# Side-chain replacements in a minibinder for a molybdopterin-dependent oxidoreductase

The target was a molybdopterin-dependent oxidoreductase from Actinomycetes, possibly a single domain of it.

Target sequence: MDTTVTAGAVLLHGRFEEPVELTMAHLRALPEHRAEVSFDCLSAGPQRHVFEGALLWDVLRAARPLVDFKGRKQRLRHLVAVTGADGHLVVVSWAEFDPDFGAQPILLATTMDGRPLDAEGPQLVVPTDVCGARYVSGITAVRLAEAAACA

Starting binder: NERELEEARVQAAFLQFLIDDYERALAEYDDEQLRANLPKLKELLAEIRRLLADPSAGSPADLERVREIKREMSAYWSAFNKIVDRLARAEARQ

Co-folded model of the target and the binder:
Amino acid sequence: MDTTVTAGAVLLHGRFEEPVELTMAHLRALPEHRAEVSFDCLSAGPQRHVFEGALLWDVLRAARPLVDFKGRKQRLRHLVAVTGADGHLVVVSWAEFDPDFGAQPILLATTMDGRPLDAEGPQLVVPTDVCGARYVSGITAVRLAEAAACA
Amino acid sequence: NERELEEARVQAAFLQFLIDDYERALAEYDDEQLRANLPKLKELLAEIRRLLADPSAGSPADLERVREIKREMSAYWSAFNKIVDRLARAEARQ
């Protein structure tokens, strides 16, 4: 049993060969992407930020997901639940970020406006969203699930 | 400096993960680019492991070399994914 949890660590679980804990160092080992974003925040008004981090696509692939990449229709049956430290939970469908479909550059960001996020944890960045409600702060878990259980 | 050493350890682990993925792909596909890249990845892993095993390592030059290795690995990660995705598409009906 692994009882060591580093601040900013993210548990990847669900449809993976095995659950994986990724630290900020692991996220930084993946190819870095930069996103300049604008979104509306109900409480704080318009927001403009620069994030740097790993693509959700690369994060999932770094954990050996139980997903048949030859089967386009089978991939579409999956969704990703992203949970933050405050319990905020959002859902991203597989089609949104898969390069064969939406190709959205969704990030788990490790840097915001030049500041490392090590103390807070990774930030979910959804560059095409107008509203900031999916910008989950302090990600603690990413769950990969097949939607068949909902049918 | 100890954070930087932990990052180097994580980098070594990720290089091993990528090597394993290259080897899995070569068991399934006969691709010359994958075959050409694999020994280069093994050289990078051997180099970072030597740095981690050296008690005198951790100089600014060593840390810069680790950053260079990260950039090279990122290129091999990107190349791997593009090649494997292309091969998988060619195998599957479009």

All structures and effects on binding were computed, and none was measured.

## 1. Positions 14, 20 and 85

The first mutant combined F to G at position 14, D to N at 20 and D to R at 85, and scored far below the starting design. It could not be placed reliably on the target. Glycine removed a ring that had rested against target A29 and L30, while arginine put a positive charge where D85 had paired with target R61. Either could have been costly.

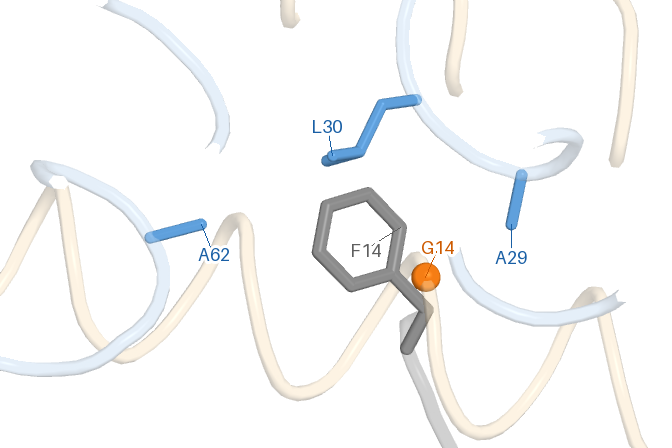
F to G at binder position 14 near target A29, L30 and A62, with the old side chain gray, the new one orange and target residues blue. Only one of the repeated predictions is pictured each time, with dashes for its possible hydrogen bonds; only those that persist from model to model count as bonds in the text.

## 2. Positions 77 and 94

With W to F at position 77 and Q to S at 94, predicted affinity rose, and this mutant became the baseline. The smaller ring, on the binder's third helix, kept contact with target L30, P31, D58 and A62 but gave up R61 and the hydrogen bond to D58. Phenylalanine may suit this largely nonpolar patch better. Position 94 had no lasting target contact, although its contribution was not separated.

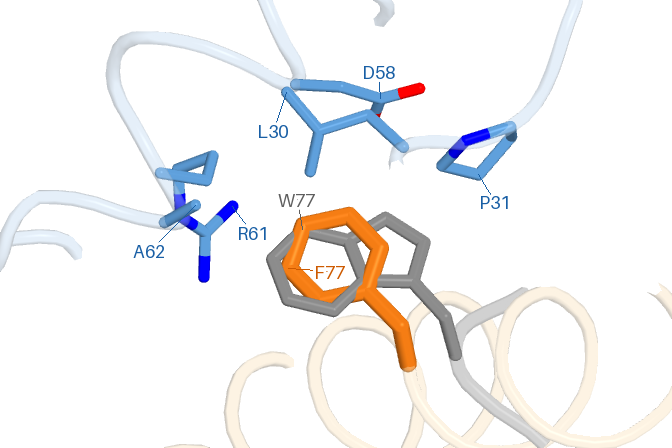
W to F at binder position 77, with target L30, P31, D58, R61 and A62.

## 3. Position 77

Replacing F with M at position 77 was predicted to be very harmful. No dependable binding arrangement emerged. Methionine is also hydrophobic, so the patch around target L30 and P31 probably needed the breadth and rigidity of a ring.

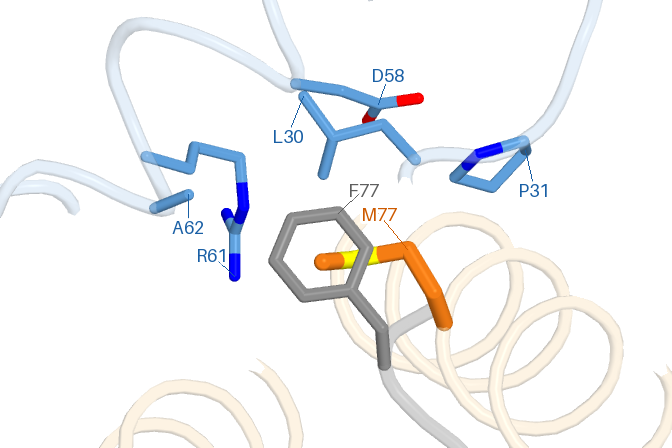
F to M at binder position 77, with target L30, P31, D58, R61 and A62.

## 4. Position 17

F to N at position 17 outperformed the baseline in silico and was carried forward. On the binder's first helix, phenylalanine had leaned against target R64, whereas N17 made a hydrogen bond to that residue involving backbone atoms. A compact polar side chain may fit better beside this charged loop residue.

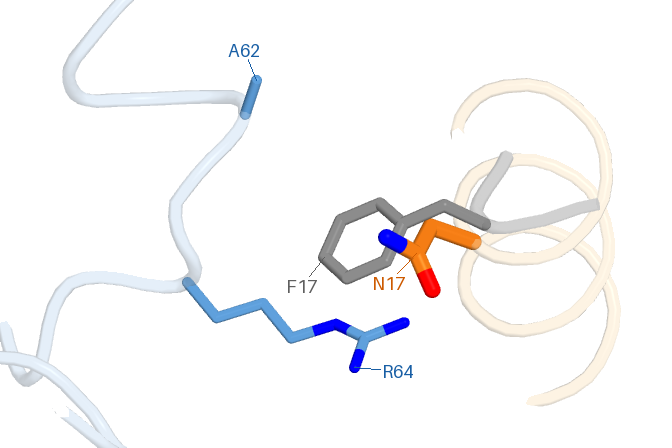
F to N at binder position 17, beside target A62 and R64.

## 5. Positions 21 and 77

Predicted affinity fell sharply with D to E at position 21 and F to M at 77. The mutant's placement was uncertain. D21 had formed a salt bridge with target R64, but because methionine alone had been so damaging, little could be learned about lengthening the acid.

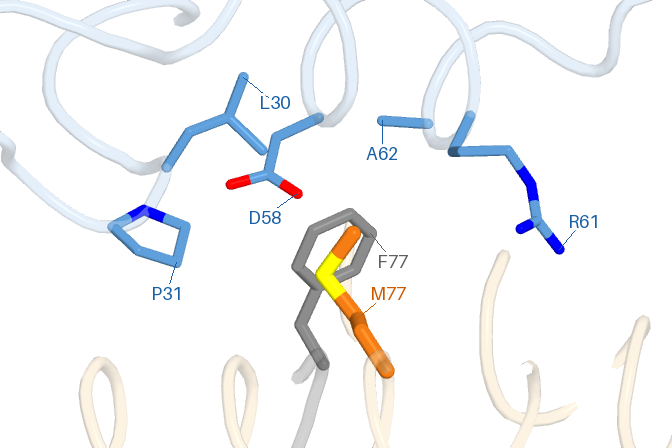
F to M at binder position 77, shown with target L30, P31, D58, R61 and A62.

## 6. Positions 17 and 73

A mutant with N to Y at position 17 and M to R at 73 underperformed in silico. Tyrosine lay against target R64 and hydrogen-bonded to it, but R73 only grazed target A29, L30 and P31, where methionine had sat against A29. Binder F77 also lost contact with target L30. Either bulky newcomer might have disturbed the fit.

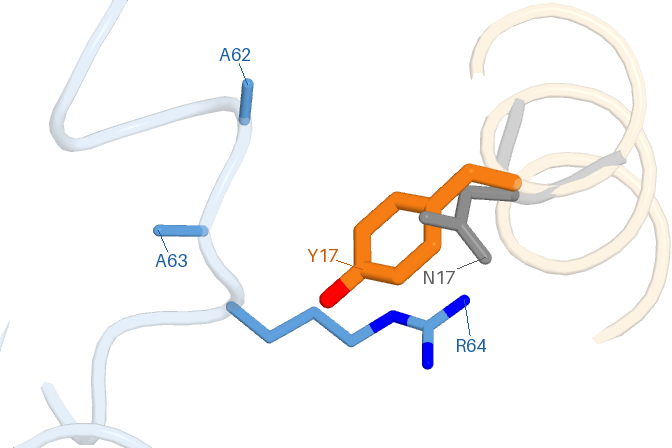
N to Y at binder position 17, near target A62, A63 and R64.

## 7. Positions 13, 74 and 78

Together, A to E at position 13, S to D at 74 and S to T at 78 raised predicted affinity, giving a new baseline. E13 reached target H26 with a hydrogen bond that alanine could not offer. D74 stayed against target P31, and T78 remained at its fringe. Binder K70 also gained a hydrogen bond to the backbone of target L30. The added polar contacts plausibly helped, but no single replacement could be credited.

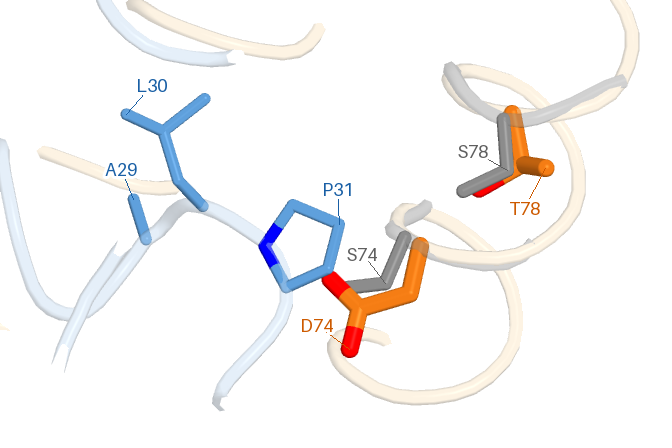
S to D at binder position 74 and S to T at 78, with target A29, L30 and P31.

## 8. Positions 7, 20 and 73

E to D at position 7, D to E at 20 and M to K at 73 scored level with the baseline, which was retained. D7 and E20 gained salt bridges to target R28 and R64, respectively, and K73 hydrogen-bonded to the backbone of target A29. Such pairings may barely repay the cost of displacing water from charged groups.

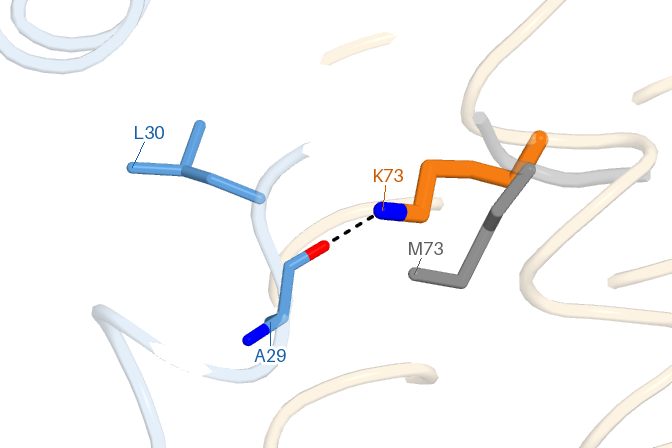
M to K at binder position 73, beside target A29 and L30.

## 9. Positions 10 and 17

The mutant carrying V to Y at position 10 and N to D at 17 scored far below the baseline. Y10 touched target A25 and H26, as valine had. D17 lost the hydrogen bond to target R64 despite its complementary charge, and binder R24 lost its salt bridge to target E17. Crowding by tyrosine or the change at 17 could have been responsible.

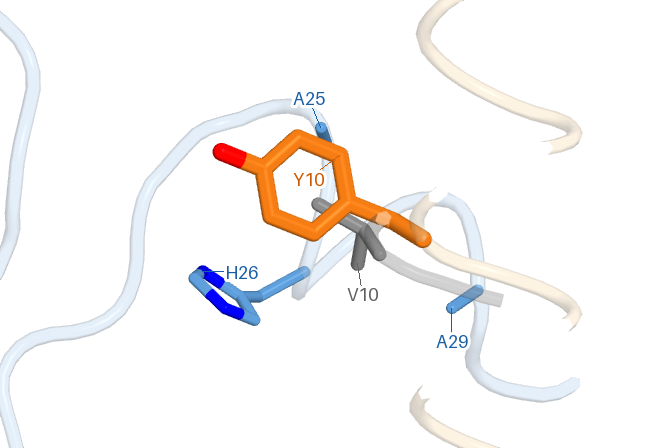
V to Y at binder position 10, with target A25, H26 and A29.

## 10. Position 73

On its own, M to K at position 73 was predicted to be harmless but no improvement, and methionine stayed. Nonpolar contact with target A29 gave way to a hydrogen bond to its backbone, apparently an even trade. This suggested that the other replacements in mutant 8 had also added little together.

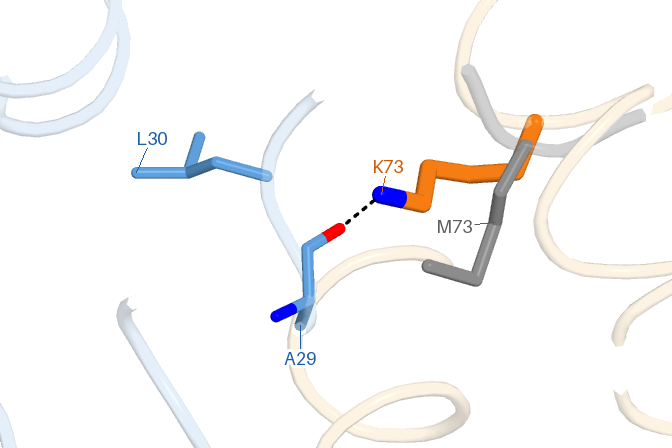
M to K at binder position 73, with target A29 and L30.

## 11. Position 77

F to L at position 77 caused a steep fall in predicted affinity. Leucine kept contact with target P31 but no longer reached L30, D58 or A62. As with methionine, a nonaromatic side chain seemed unable to span the patch.

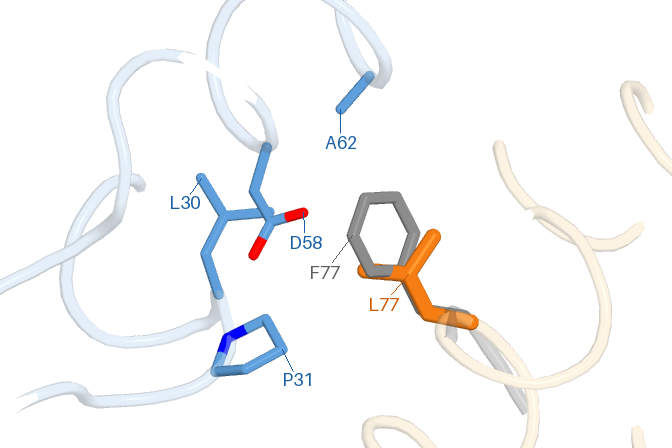
F to L at binder position 77, with target L30, P31, D58 and A62.

## 12. Position 70

Changing K to F at binder position 70 was predicted to be severely harmful. The mutant had no trustworthy bound structure. Lysine had lain along target A29 and donated a hydrogen bond to the backbone of L30. Phenylalanine cannot make that bond, and its ring may also have been too wide.

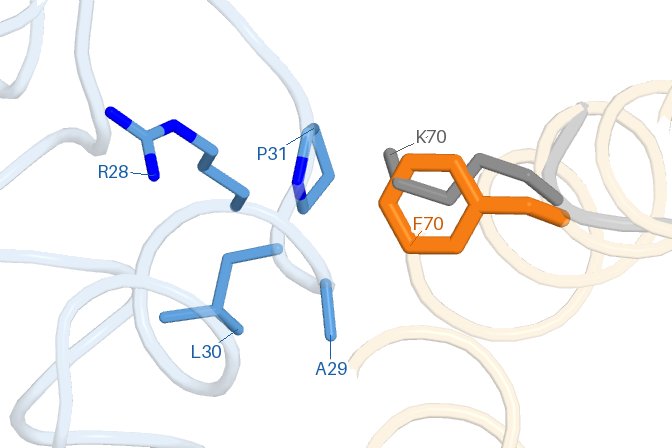
K to F at binder position 70, overlaid on the earlier design's pose, with target R28, A29, L30 and P31.

## 13. Positions 17, 77 and 81

N to D at position 17, F to L at 77 and N to L at 81 together underperformed badly in silico. The complex could not be modelled with confidence. Leucine at 77 was probably enough to explain this, so the effects of changing N17 beside target R64 and N81 beside target R61 remained unknown.

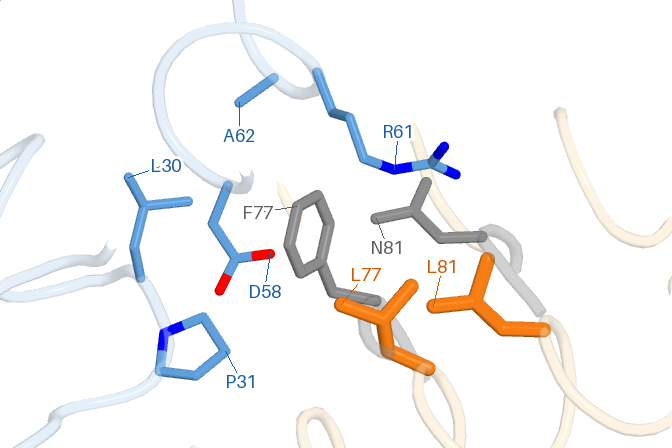
F to L at binder position 77 and N to L at 81, with target L30, P31, D58, R61 and A62.

## 14. Positions 6 and 24

Predicted affinity fell with E to D at position 6 and R to E at 24. Position 6 only brushed target A25 in either form. The charge reversal at 24 relieved a like-charge approach to target R64 and made a salt bridge there, but sacrificed the one to target E17. Binder N17 also lost its hydrogen bond to R64, so the new pairing may have displaced more useful ones.

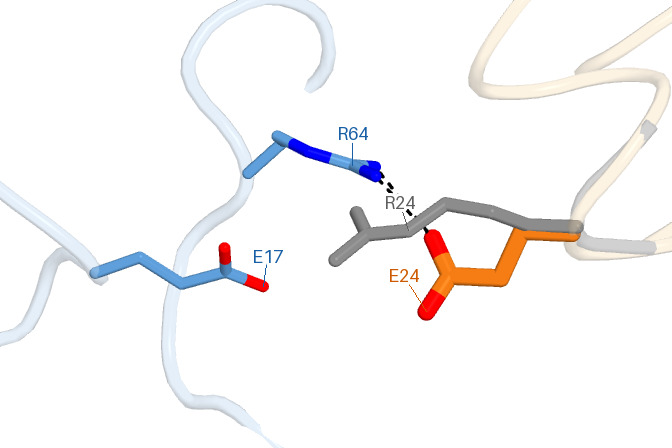
R to E at binder position 24, with target E17 and R64.

## 15. Positions 81 and 92

N to Q at position 81 and A to S at 92 left predicted affinity essentially unchanged, and neither was kept. The longer Q81 stayed against target R61 and added hydrogen bonds to target W57 and D58, while S92 touched target K70 as alanine had. The contacts did not explain the lack of gain.

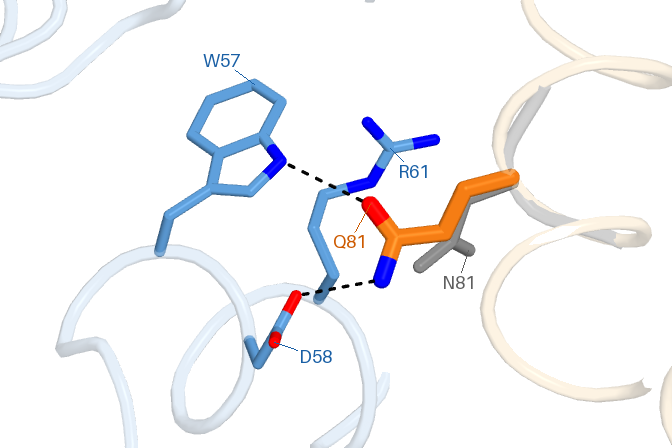
N to Q at binder position 81, with target W57, D58 and R61.

## 16. Positions 11, 73 and 91

Q to L at position 11, M to K at 73 and E to A at 91 scored about the same as the baseline, which stood. Position 11 had no persistent target contact in either form, and K73 again bonded to the backbone of target A29. A91 lost glutamate's contact with target K70, suggesting that this contact was dispensable.

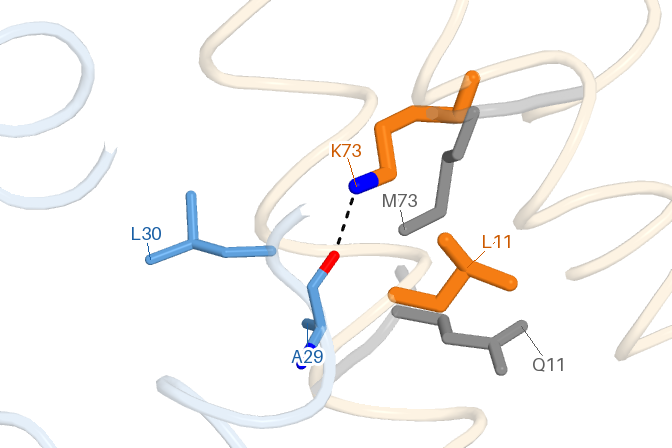
M to K at binder position 73 and Q to L at 11, with target A29 and L30.

## The final design and what the target favors

The best design was mutant 7, which scored far above the start in silico and had a confidently modelled interface. It carried E13, N17, D74, F77, T78 and S94.

Final binder: NERELEEARVQAEFLQNLIDDYERALAEYDDEQLRANLPKLKELLAEIRRLLADPSAGSPADLERVREIKREMDAYFTAFNKIVDRLARAEARS

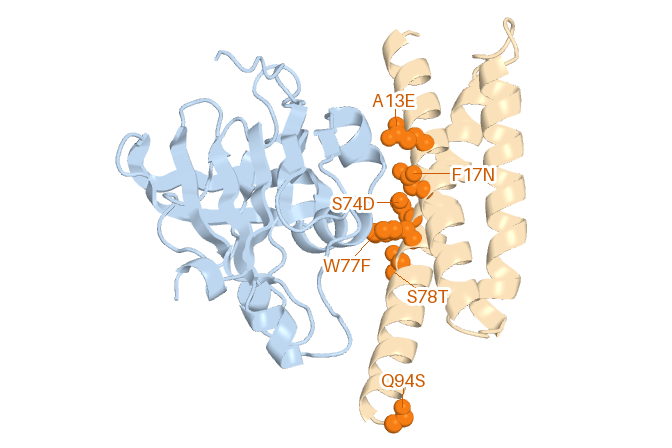
The final complex, with the target pale blue, the binder pale orange and side chains that differ from the start as orange spheres.

The predictions favor an aromatic ring at binder position 77, preferably phenylalanine, spanning target L30, P31, D58 and A62. They also favor lysine at binder position 70, within reach of the target backbone, and a compact, neutral asparagine at 17 beside target R64. Position 73 accepts either methionine or lysine.

With less certainty, because these positions changed only in combinations, they favor V10 and F14 as nonpolar contacts along the target's A25 to L30 stretch, E13 beside target H26, and the salt bridges from binder D21, R24 and D85 to target R64, E17 and R61, respectively.

The clearest replacements to avoid are methionine or leucine at 77 and phenylalanine at 70. Extra hydrogen bonds and salt bridges alone do not ensure higher predicted affinity.